Nanobody mutations at the C-terminal surface of a Treponema PIN toxin

The surface covered by this nanobody lay around the last helix and C-terminus of the PIN toxin from Treponema. It extended onto neighbouring strands and loops, mixing hydrophobic side chains with charged ones.

Target sequence: MVLLIDTNVIIDVAIKRTPFYEDSKKIFDYCSSKRVNGIIAAHSITNLWYIMRKQYTTEQRRKFVSALFDYFEISSLNKDKLLAAIQRDNFSDFEDCLQDECAAAVHADFIITRDKNDFKNSKIKALLPGEALKILF

Starting nanobody: EVQLVESGGGLVQPGGSLRLSCAASGRTSSLATVGWFRQAPGQEREFVALIILSNGFIDYSDSAKGRFTISRDNAKNTVYLQMNSLKPEDTGVYFCAAANLDEGVRRYWGQGTQVTVSS

In silico complex, binder last:
């Protein structure tokens, strides 16, 4: 099973955001143990780096992001994905549309997100972390 | 709606084998995952094994690994648990579980089948 992990699920783990941290951490643990193949879109890494700067030193952020690379595969960006995302009018957020293109490119089974409405028009079906845990047992 | 019916439980001596079956019926076209849990008296249900139907991925708990084998028959909508080298610690009620993607993600449970490993 291949899962693309939405940026805000990663952030919820990084900053331990309640009440979302528990389910999102379990998804991380399943990806880390290789029970599933977890994928992160490349632009999610830059967003994570920016958001963590308020709470964490550069060294703390380096350690967290380096750990992500050990456990997750990265879906790269290229011109084709960017052009496809730009031409779609059925997303409210360009970055979410781009994550959907990244998910499609790696043939993800699901996108894991805290907000399914952001992905209501996605090519790859979106699930909440708690919904994914029902599938993963 | 999905219905799950377990069968194949019983009394067996230590070192013996049993094969459990889980027959799925109803709206089975959107089934994503089927698996097994077990519950000993006074304990919480614990995960035993799963199969993801889209790609055939299989996982086991540490206690099941190497002794138990999950398999499926798509033609019969049936999932099996072959349990070998059974121990008294394996005693409990074995539940079939399924996750269905139709109209949201919902988990379904069978009624359970008793497995007793005793000399």
């Amino acid at each position: 099973m291949v899962l693309l992990i939405d940026t805000n699920v990663i952030i919820d783990v990084a900053i331990k955001r309640t009440p979302f941290y528990e389910d999102s951490k379990k998804i991380f643990d399943y990806c880390s143990s290789k029970r599933v193949n977890g994928i992160i879109a490349a632009h999610s890494i830059t967003n994570l780096w920016y958001i963590m700067r308020k709470q964490y030193t550069t060294e703390q952020r380096r350690k967290f992001v380096s750990a992500l690379f050990d456990y997750f595969e990265i879906s790269s960006l290229n011109k084709d994905k960017l052009l496809a995302a730009i031409q779609r009018d059925n997303f409210s957020d360009f970055e979410d549309c781009l994550q959907d293109e990244c998910a499609a490119a790696v043939h993800a089974d699901f996108i894991i997100t805290r907000d399914k409405n952001d992905f209501k028009n996605s090519k790859i079906k979106a699930l909440l972390p708690g919904e994914a845990l029902k599938i993963l047992f | 709606e999905v219905q799950l019916v377990e069968s194949g439980g019983g009394l067996v001596q230590p070192g013996g084998s049993l094969r459990l079956s889980c027959a799925a019926s109803g709206r089975t076209s959107s089934l994503a995952t089927v698996g097994w849990f077990r519950q000993a008296p006074g304990q919480e249900r614990e995960f035993v094994a799963l199969i993801i139907l889209s790609n055939g991925f299989i996982d086991y708990s540490d206690s099941a690994k190497g002794r138990f084998t999950i398999s499926r028959d798509n033609a019969k909508n049936t999932v099996y648990l072959q349990m070998n080298s059974l121990k008294p610690e394996d005693t409990g009620v074995y539940f079939c579980a399924a996750a269905n993607l139709d109209e949201g993600v919902r988990r379904y449970w069978g009624q359970g089948t008793q497995v007793t490993v005793s000399s």

All structures and changes in binding described here were computed, not measured. Numbering runs sequentially along each chain and follows no antibody scheme. Every mutation was in the binder, and each variant was compared with the best design so far, called the reference.

Thr33His/Ala98Leu was predicted to diminish binding greatly. In the starting design, CDR1 Thr33 hydrogen-bonded to the backbone of target Ile135 and lay against Ile135 and Phe137, while CDR3 Ala98 only grazed target Phe137. The variant could not be placed reliably, perhaps because the larger side chains crowded the target's C-terminus.

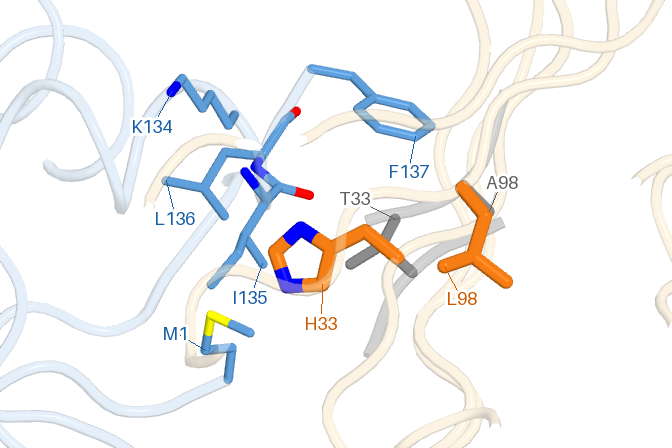
Thr33His/Ala98Leu overlaid on the reference pose near target Met1 and Lys134 to Phe137, with old side chains gray, new ones orange and target residues blue. Here and below, any dashes link polar atoms that lie close in one sampled model; the text follows the consensus of the predictions, so the two can differ.

With Thr33Ser/Gly104Asp, the modelled interface improved, and this variant became the reference. Ser33 kept the hydrogen bond and packing with target Ile135 but lost the contact with Phe137, and binder Leu50 gained one with target Leu136. CDR3 position 104 had no lasting contact before or after. Serine keeps threonine's hydroxyl in less space, which may have eased the fit, though neither mutation was tested alone.

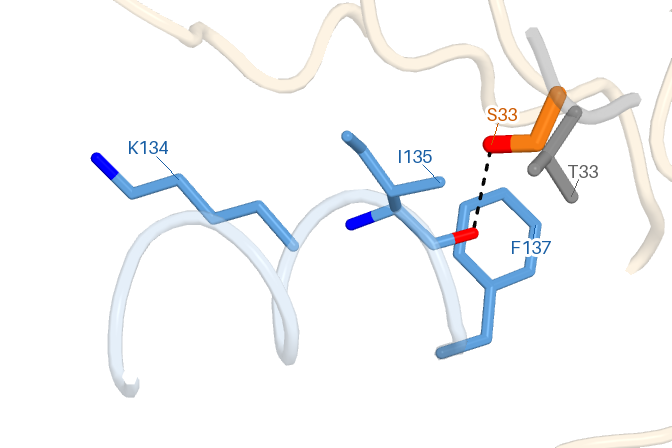
Thr33Ser beside target Lys134, Ile135 and Phe137.

Ile52Leu/Asp59Gln, both in CDR2, was predicted to be harmful. Leu52 touched target Met1 as isoleucine had. Gln59 still lay against target Arg35, but its neutral amide could not preserve the aspartate's salt bridge, the likeliest source of the loss.

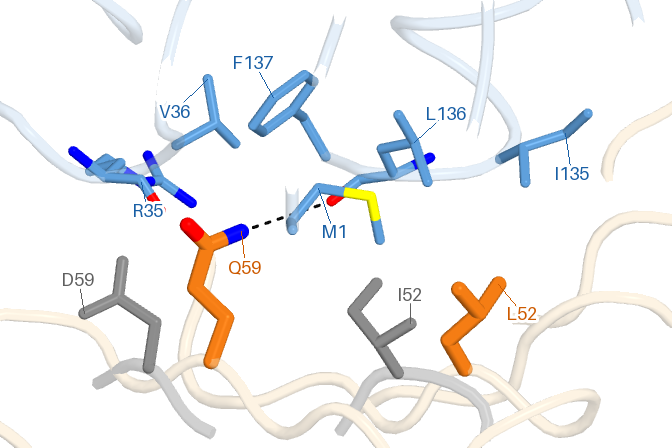
Ile52Leu/Asp59Gln with target Met1, Arg35, Val36 and Ile135 to Phe137.

Ser33Asn/Val105Ile made the modelled interface deteriorate sharply. Ser33 had bonded to the target backbone, while CDR3 Val105 had rested on target Glu131, Lys134 and Ile135 and formed a backbone hydrogen bond to Lys134. Both replacements added bulk beside the helix, but with no dependable structure, crowding remained a guess.

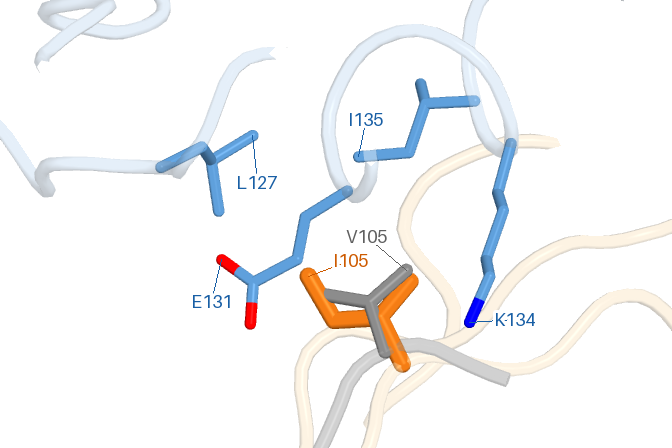
Val105Ile among target Leu127, Glu131, Lys134 and Ile135.

Leu50Gly/Ala97Ile/Val105Asn was predicted to be very harmful, leaving the binder's placement uncertain. CDR2 Leu50 had covered target Leu136 and Phe137, and CDR3 Ala97 had also met Phe137. Removing one side chain there, enlarging another and replacing the helix-facing valine with a polar amide could each have spoiled a hydrophobic fit.

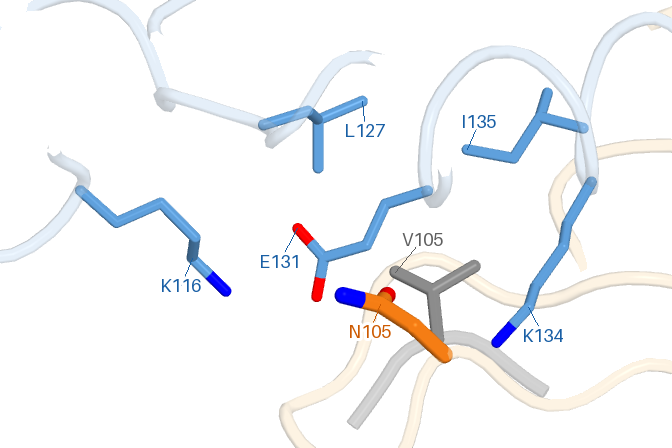
Val105Asn overlaid on the reference pose near target Lys116, Leu127, Glu131, Lys134 and Ile135.

For Ala32Ser/Gly35Val/Asp59Lys, predicted binding diminished steeply, and no convincing complex emerged. In CDR1, Ala32 had contacted target Ile135, and Gly35 had just reached target Phe137. Lys59 put a positive charge where aspartate had paired with target Arg35, so repulsion was plausible, as was crowding of Phe137 by the new valine.

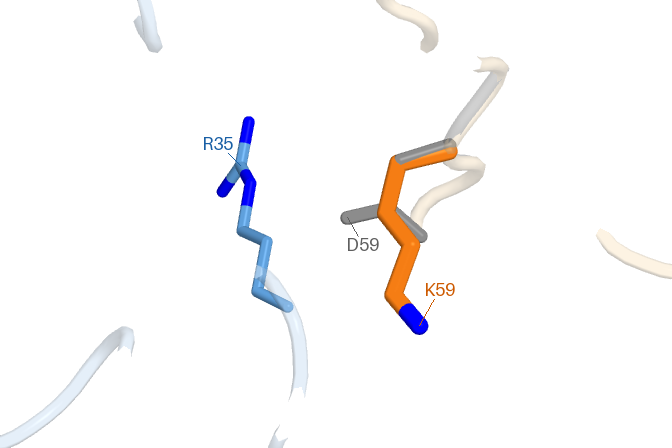
Asp59Lys overlaid on the reference pose beside target Arg35.

Ala99Tyr/Leu101Asp, in CDR3, was predicted to do severe harm. Both original residues had touched target Ile135, and Leu101 had also reached target Phe110 and Lys125. The variant's orientation was unresolved. A ring may not have fitted in the alanine's space, and burying a carboxylate against a largely hydrophobic patch is generally costly.

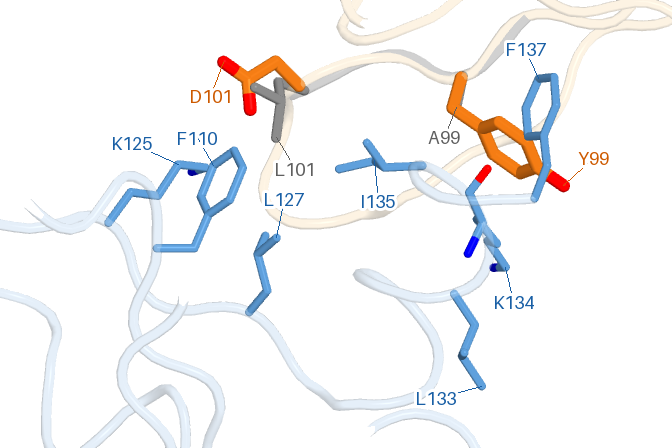
Ala99Tyr/Leu101Asp overlaid on the reference pose, with target residues including Phe110, Lys125 and Ile135.

With Ser33Val/Phe57Asp/Asn100Tyr, the modelled interface deteriorated badly and had no reliable geometry. CDR2 Phe57 and CDR3 Asn100 had only brushed target Arg35 and Ile135, respectively. Valine resembles the tolerated threonine in size but lacks its hydroxyl, which suggested that the hydrogen bond from position 33 mattered, although the other mutations could have contributed.

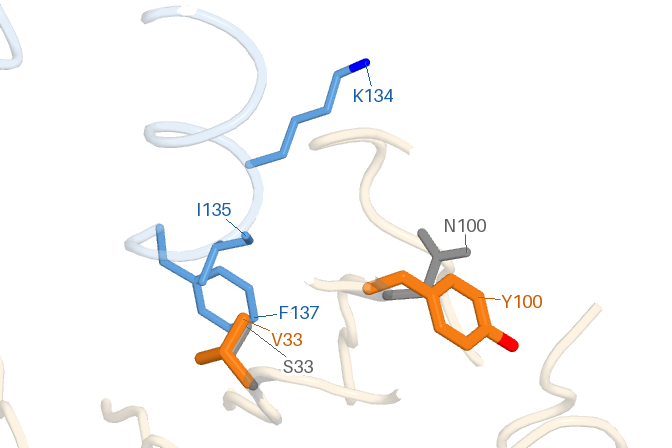
Ser33Val/Asn100Tyr overlaid on the reference pose near target Lys134, Ile135 and Phe137.

Leu50Trp/Ala98Trp greatly diminished predicted binding. Leu50 had sat against target Leu136 and Phe137, with Ala98 at the fringe of Phe137. Two indole rings may have been too much to accommodate around the target's terminus, but the structure was too uncertain to show this.

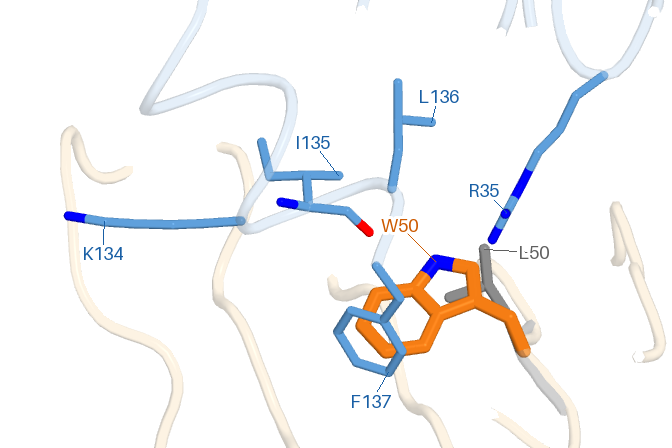
Leu50Trp overlaid on the reference pose near target Arg35 and Lys134 to Phe137.

Val34Ile/Asn100Leu was predicted to be harmless but offered no clear gain, so it was not kept. CDR1 Ile34 skimmed target Phe137 as valine had, Leu100 lost a marginal contact with target Ile135, and binder Val105 gained a backbone hydrogen bond to target Glu131. The tolerance probably reflected how little either mutated position engaged the target.

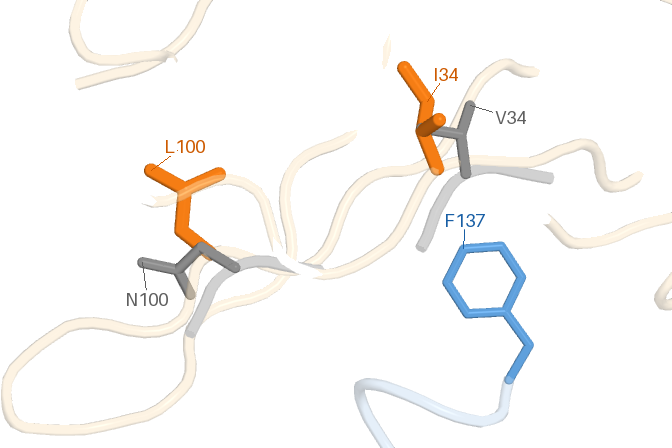
Val34Ile/Asn100Leu with target Phe137.

Val105Phe/Arg106Pro/Arg107Pro made the modelled interface deteriorate. Phe105 kept the backbone hydrogen bond to target Lys134 but lost valine's packing on the helix, and Pro106 lost a faint contact with Lys134. Pro107 still met target Phe137 but lacked arginine's hydrogen bonds to the backbone of Leu133 and Lys134. Binder Phe47 parted from target Arg35 and Phe137, and Leu101 from target Phe110, while binder Ile52 and Ala99 gained contacts. The stiffer, bulkier CDR3 may have shifted the whole fit.

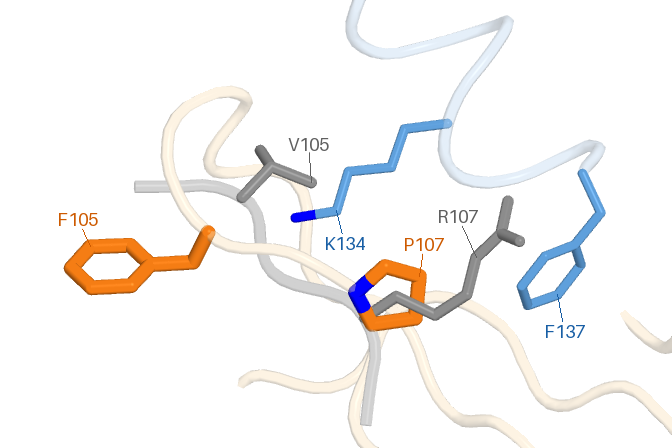
Val105Phe/Arg107Pro near target Lys134 and Phe137, with the old binder overlaid on the new pose.

Ala32Tyr/Leu101Val/Arg107Ile left predicted binding about unchanged and was not carried forward. Tyr32 reached beyond target Ile135 to Met1 and Phe110, whereas Val101 kept target Phe110 and Lys125 but lost Ile135. Ile107 lay against target Lys134 and Phe137 without arginine's hydrogen bonds. Binder Asp102 gained a backbone hydrogen bond to target Lys125, but Asp104 approached the like-charged target Glu131, and binder Ser33, Phe47 and Val105 each lost an interaction. Gains and losses apparently cancelled.

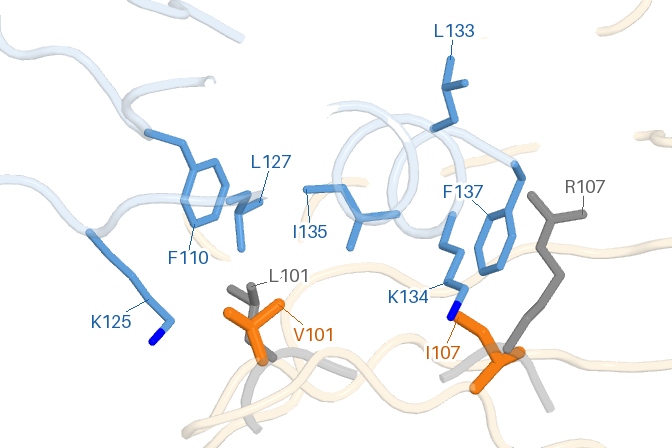
Leu101Val/Arg107Ile with target residues including Phe110, Lys125, Lys134 and Phe137.

Ser29Gly/Ala32Tyr was predicted to boost binding and became the reference. Tyr32 again spanned target Met1, Phe110 and Ile135, where alanine had reached only Ile135, although binder Ile52 loosened from Met1 and binder Val105 from Ile135. CDR1 position 29 made no persistent contact in either form. An aromatic ring covering this hydrophobic patch was the simplest explanation, but glycine could also have altered the loop.

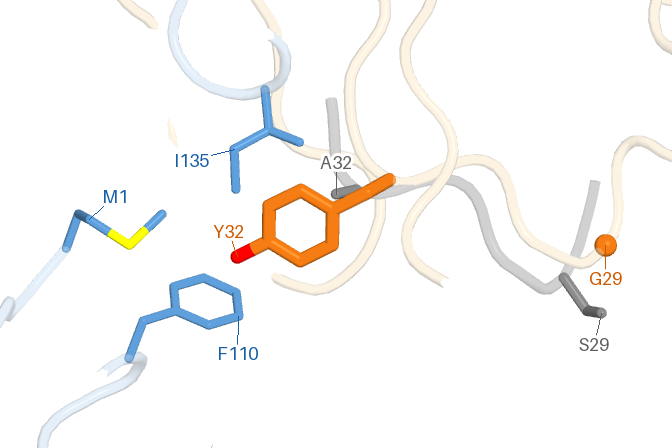
Ser29Gly/Ala32Tyr with target Met1, Phe110 and Ile135.

Ile52Phe/Leu101Val/Arg107Val improved the modelled interface, and all three mutations were kept. Phe52 rested on target Met1, which isoleucine had by then scarcely reached. Val101 retained target Phe110 and Lys125 and exchanged Leu127 for Ile135, while Val107 stayed against target Lys134 without arginine's hydrogen bonds. Binder Leu50 traded target Leu136 for Arg35, binder Phe57 settled against target Lys34 and Arg35, and binder Phe47 lost target Phe137. The new packing seemed to outweigh the lost bonds, with no single mutation isolated as the cause.

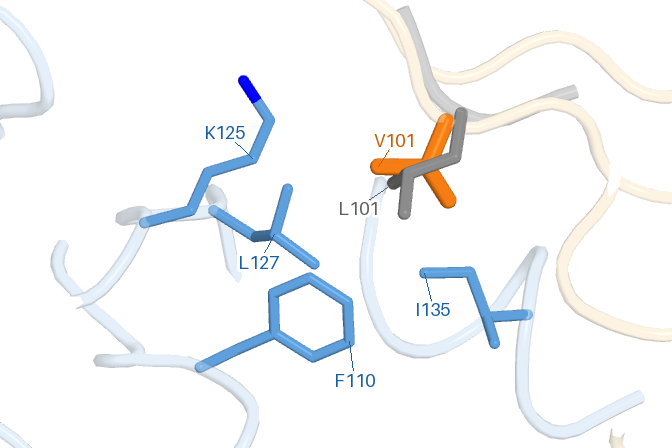
Leu101Val among target Phe110, Lys125, Leu127 and Ile135.

Leu31Val/Ser54Lys/Ile58Thr was predicted to be helpful and gave the new reference. CDR2 Ser54 had made no stable contact, but the longer, positive Lys54 formed a salt bridge with Asp109 in a target loop. Binder positions 31 and 58 had no consistent target contact before or after, making the charge pair the most likely contributor.

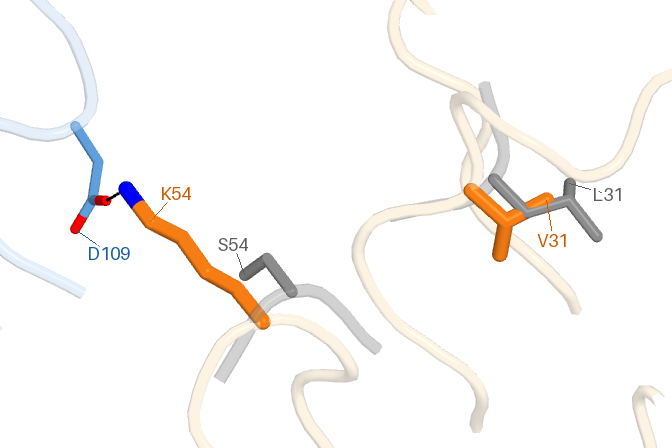
Leu31Val/Ser54Lys with target Asp109.

Gly35Asp/Phe57His was predicted to diminish binding severely, and no trustworthy arrangement was found. Binder Gly35 had bordered target Phe137, where aspartate would add both bulk and charge. Histidine, smaller and more polar than Phe57, may also have been a poorer partner for the aliphatic stems of target Lys34 and Arg35.

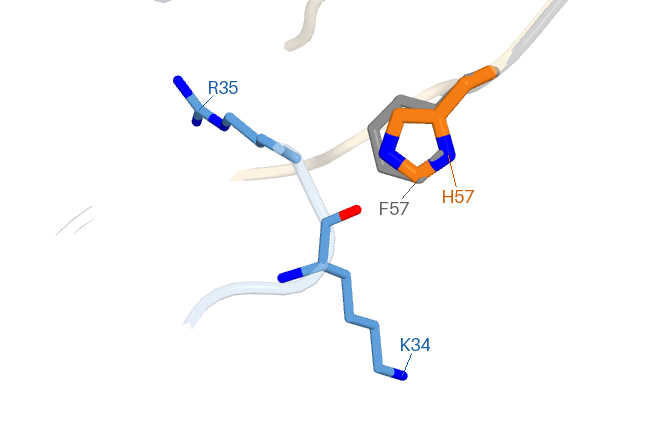
Phe57His overlaid on the reference pose beside target Lys34 and Arg35.

With Tyr32Phe/Asp59Ser/Val107Ile, the modelled interface deteriorated greatly. Phe32 kept tyrosine's contacts and added target Asp109, and Ile107 added target Phe137. Ser59, however, lost the salt bridge and hardly reached target Arg35. Binder Phe47 and Leu50 also left that arginine, the former gaining target Phe137, and binder Phe57 left target Lys34. This suggested that Asp59 had anchored the surrounding contacts, though it was never mutated alone.

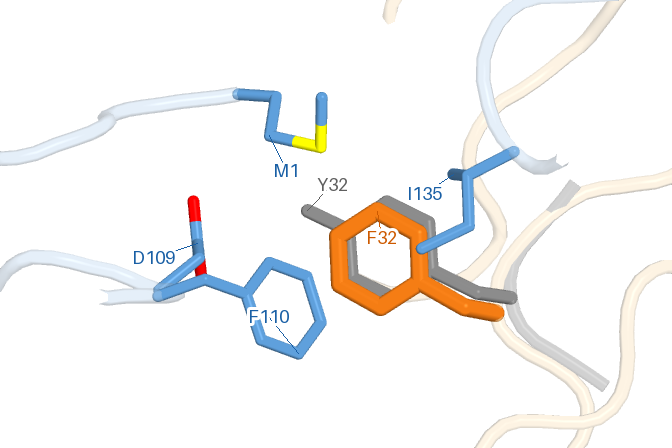
Tyr32Phe with target Met1, Asp109, Phe110 and Ile135.

The best design overall carried Ser29Gly/Leu31Val/Ala32Tyr/Thr33Ser/Ile52Phe/Ser54Lys/Ile58Thr/Leu101Val/Gly104Asp/Arg107Val. Its interface was modelled with confidence, and it was predicted to bind far better than the starting nanobody.

Final sequence: EVQLVESGGGLVQPGGSLRLSCAASGRTGSVYSVGWFRQAPGQEREFVALIFLKNGFTDYSDSAKGRFTISRDNAKNTVYLQMNSLKPEDTGVYFCAAANVDEDVRVYWGQGTQVTVSS

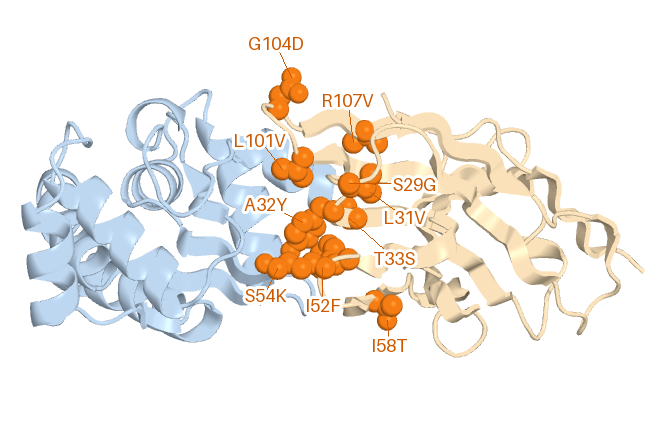
The final complex, with the target pale blue, the binder pale orange and side chains that differ from the start as orange spheres.

The predictions favored a close, mostly nonpolar fit around target Ile135 and Phe137. That meant a small hydroxyl side chain at binder position 33 to bond to the Ile135 backbone, framework Phe37 and CDR2 Leu50 against Phe137, and small residues at binder positions 35 and 97 to 99. Aromatic rings at binder positions 32 and 52 suited the patch around target Met1, while valines at 101, 105 and 107 covered target Phe110, Lys125 and the last helix. Charge complementarity was favored on the target's loops: binder Asp59 paired with target Arg35, supported by binder Phe47, Leu50, Phe52 and Phe57, and binder Lys54 paired with target Asp109.

Because mutations always came in groups, the cautions remain inferences. The predictions argued against replacing binder Asp59, removing the hydroxyl at 33, enlarging the small residues near the target's C-terminus, swapping out Leu50 or Val105, making 57 or 101 polar, and putting prolines at the end of CDR3.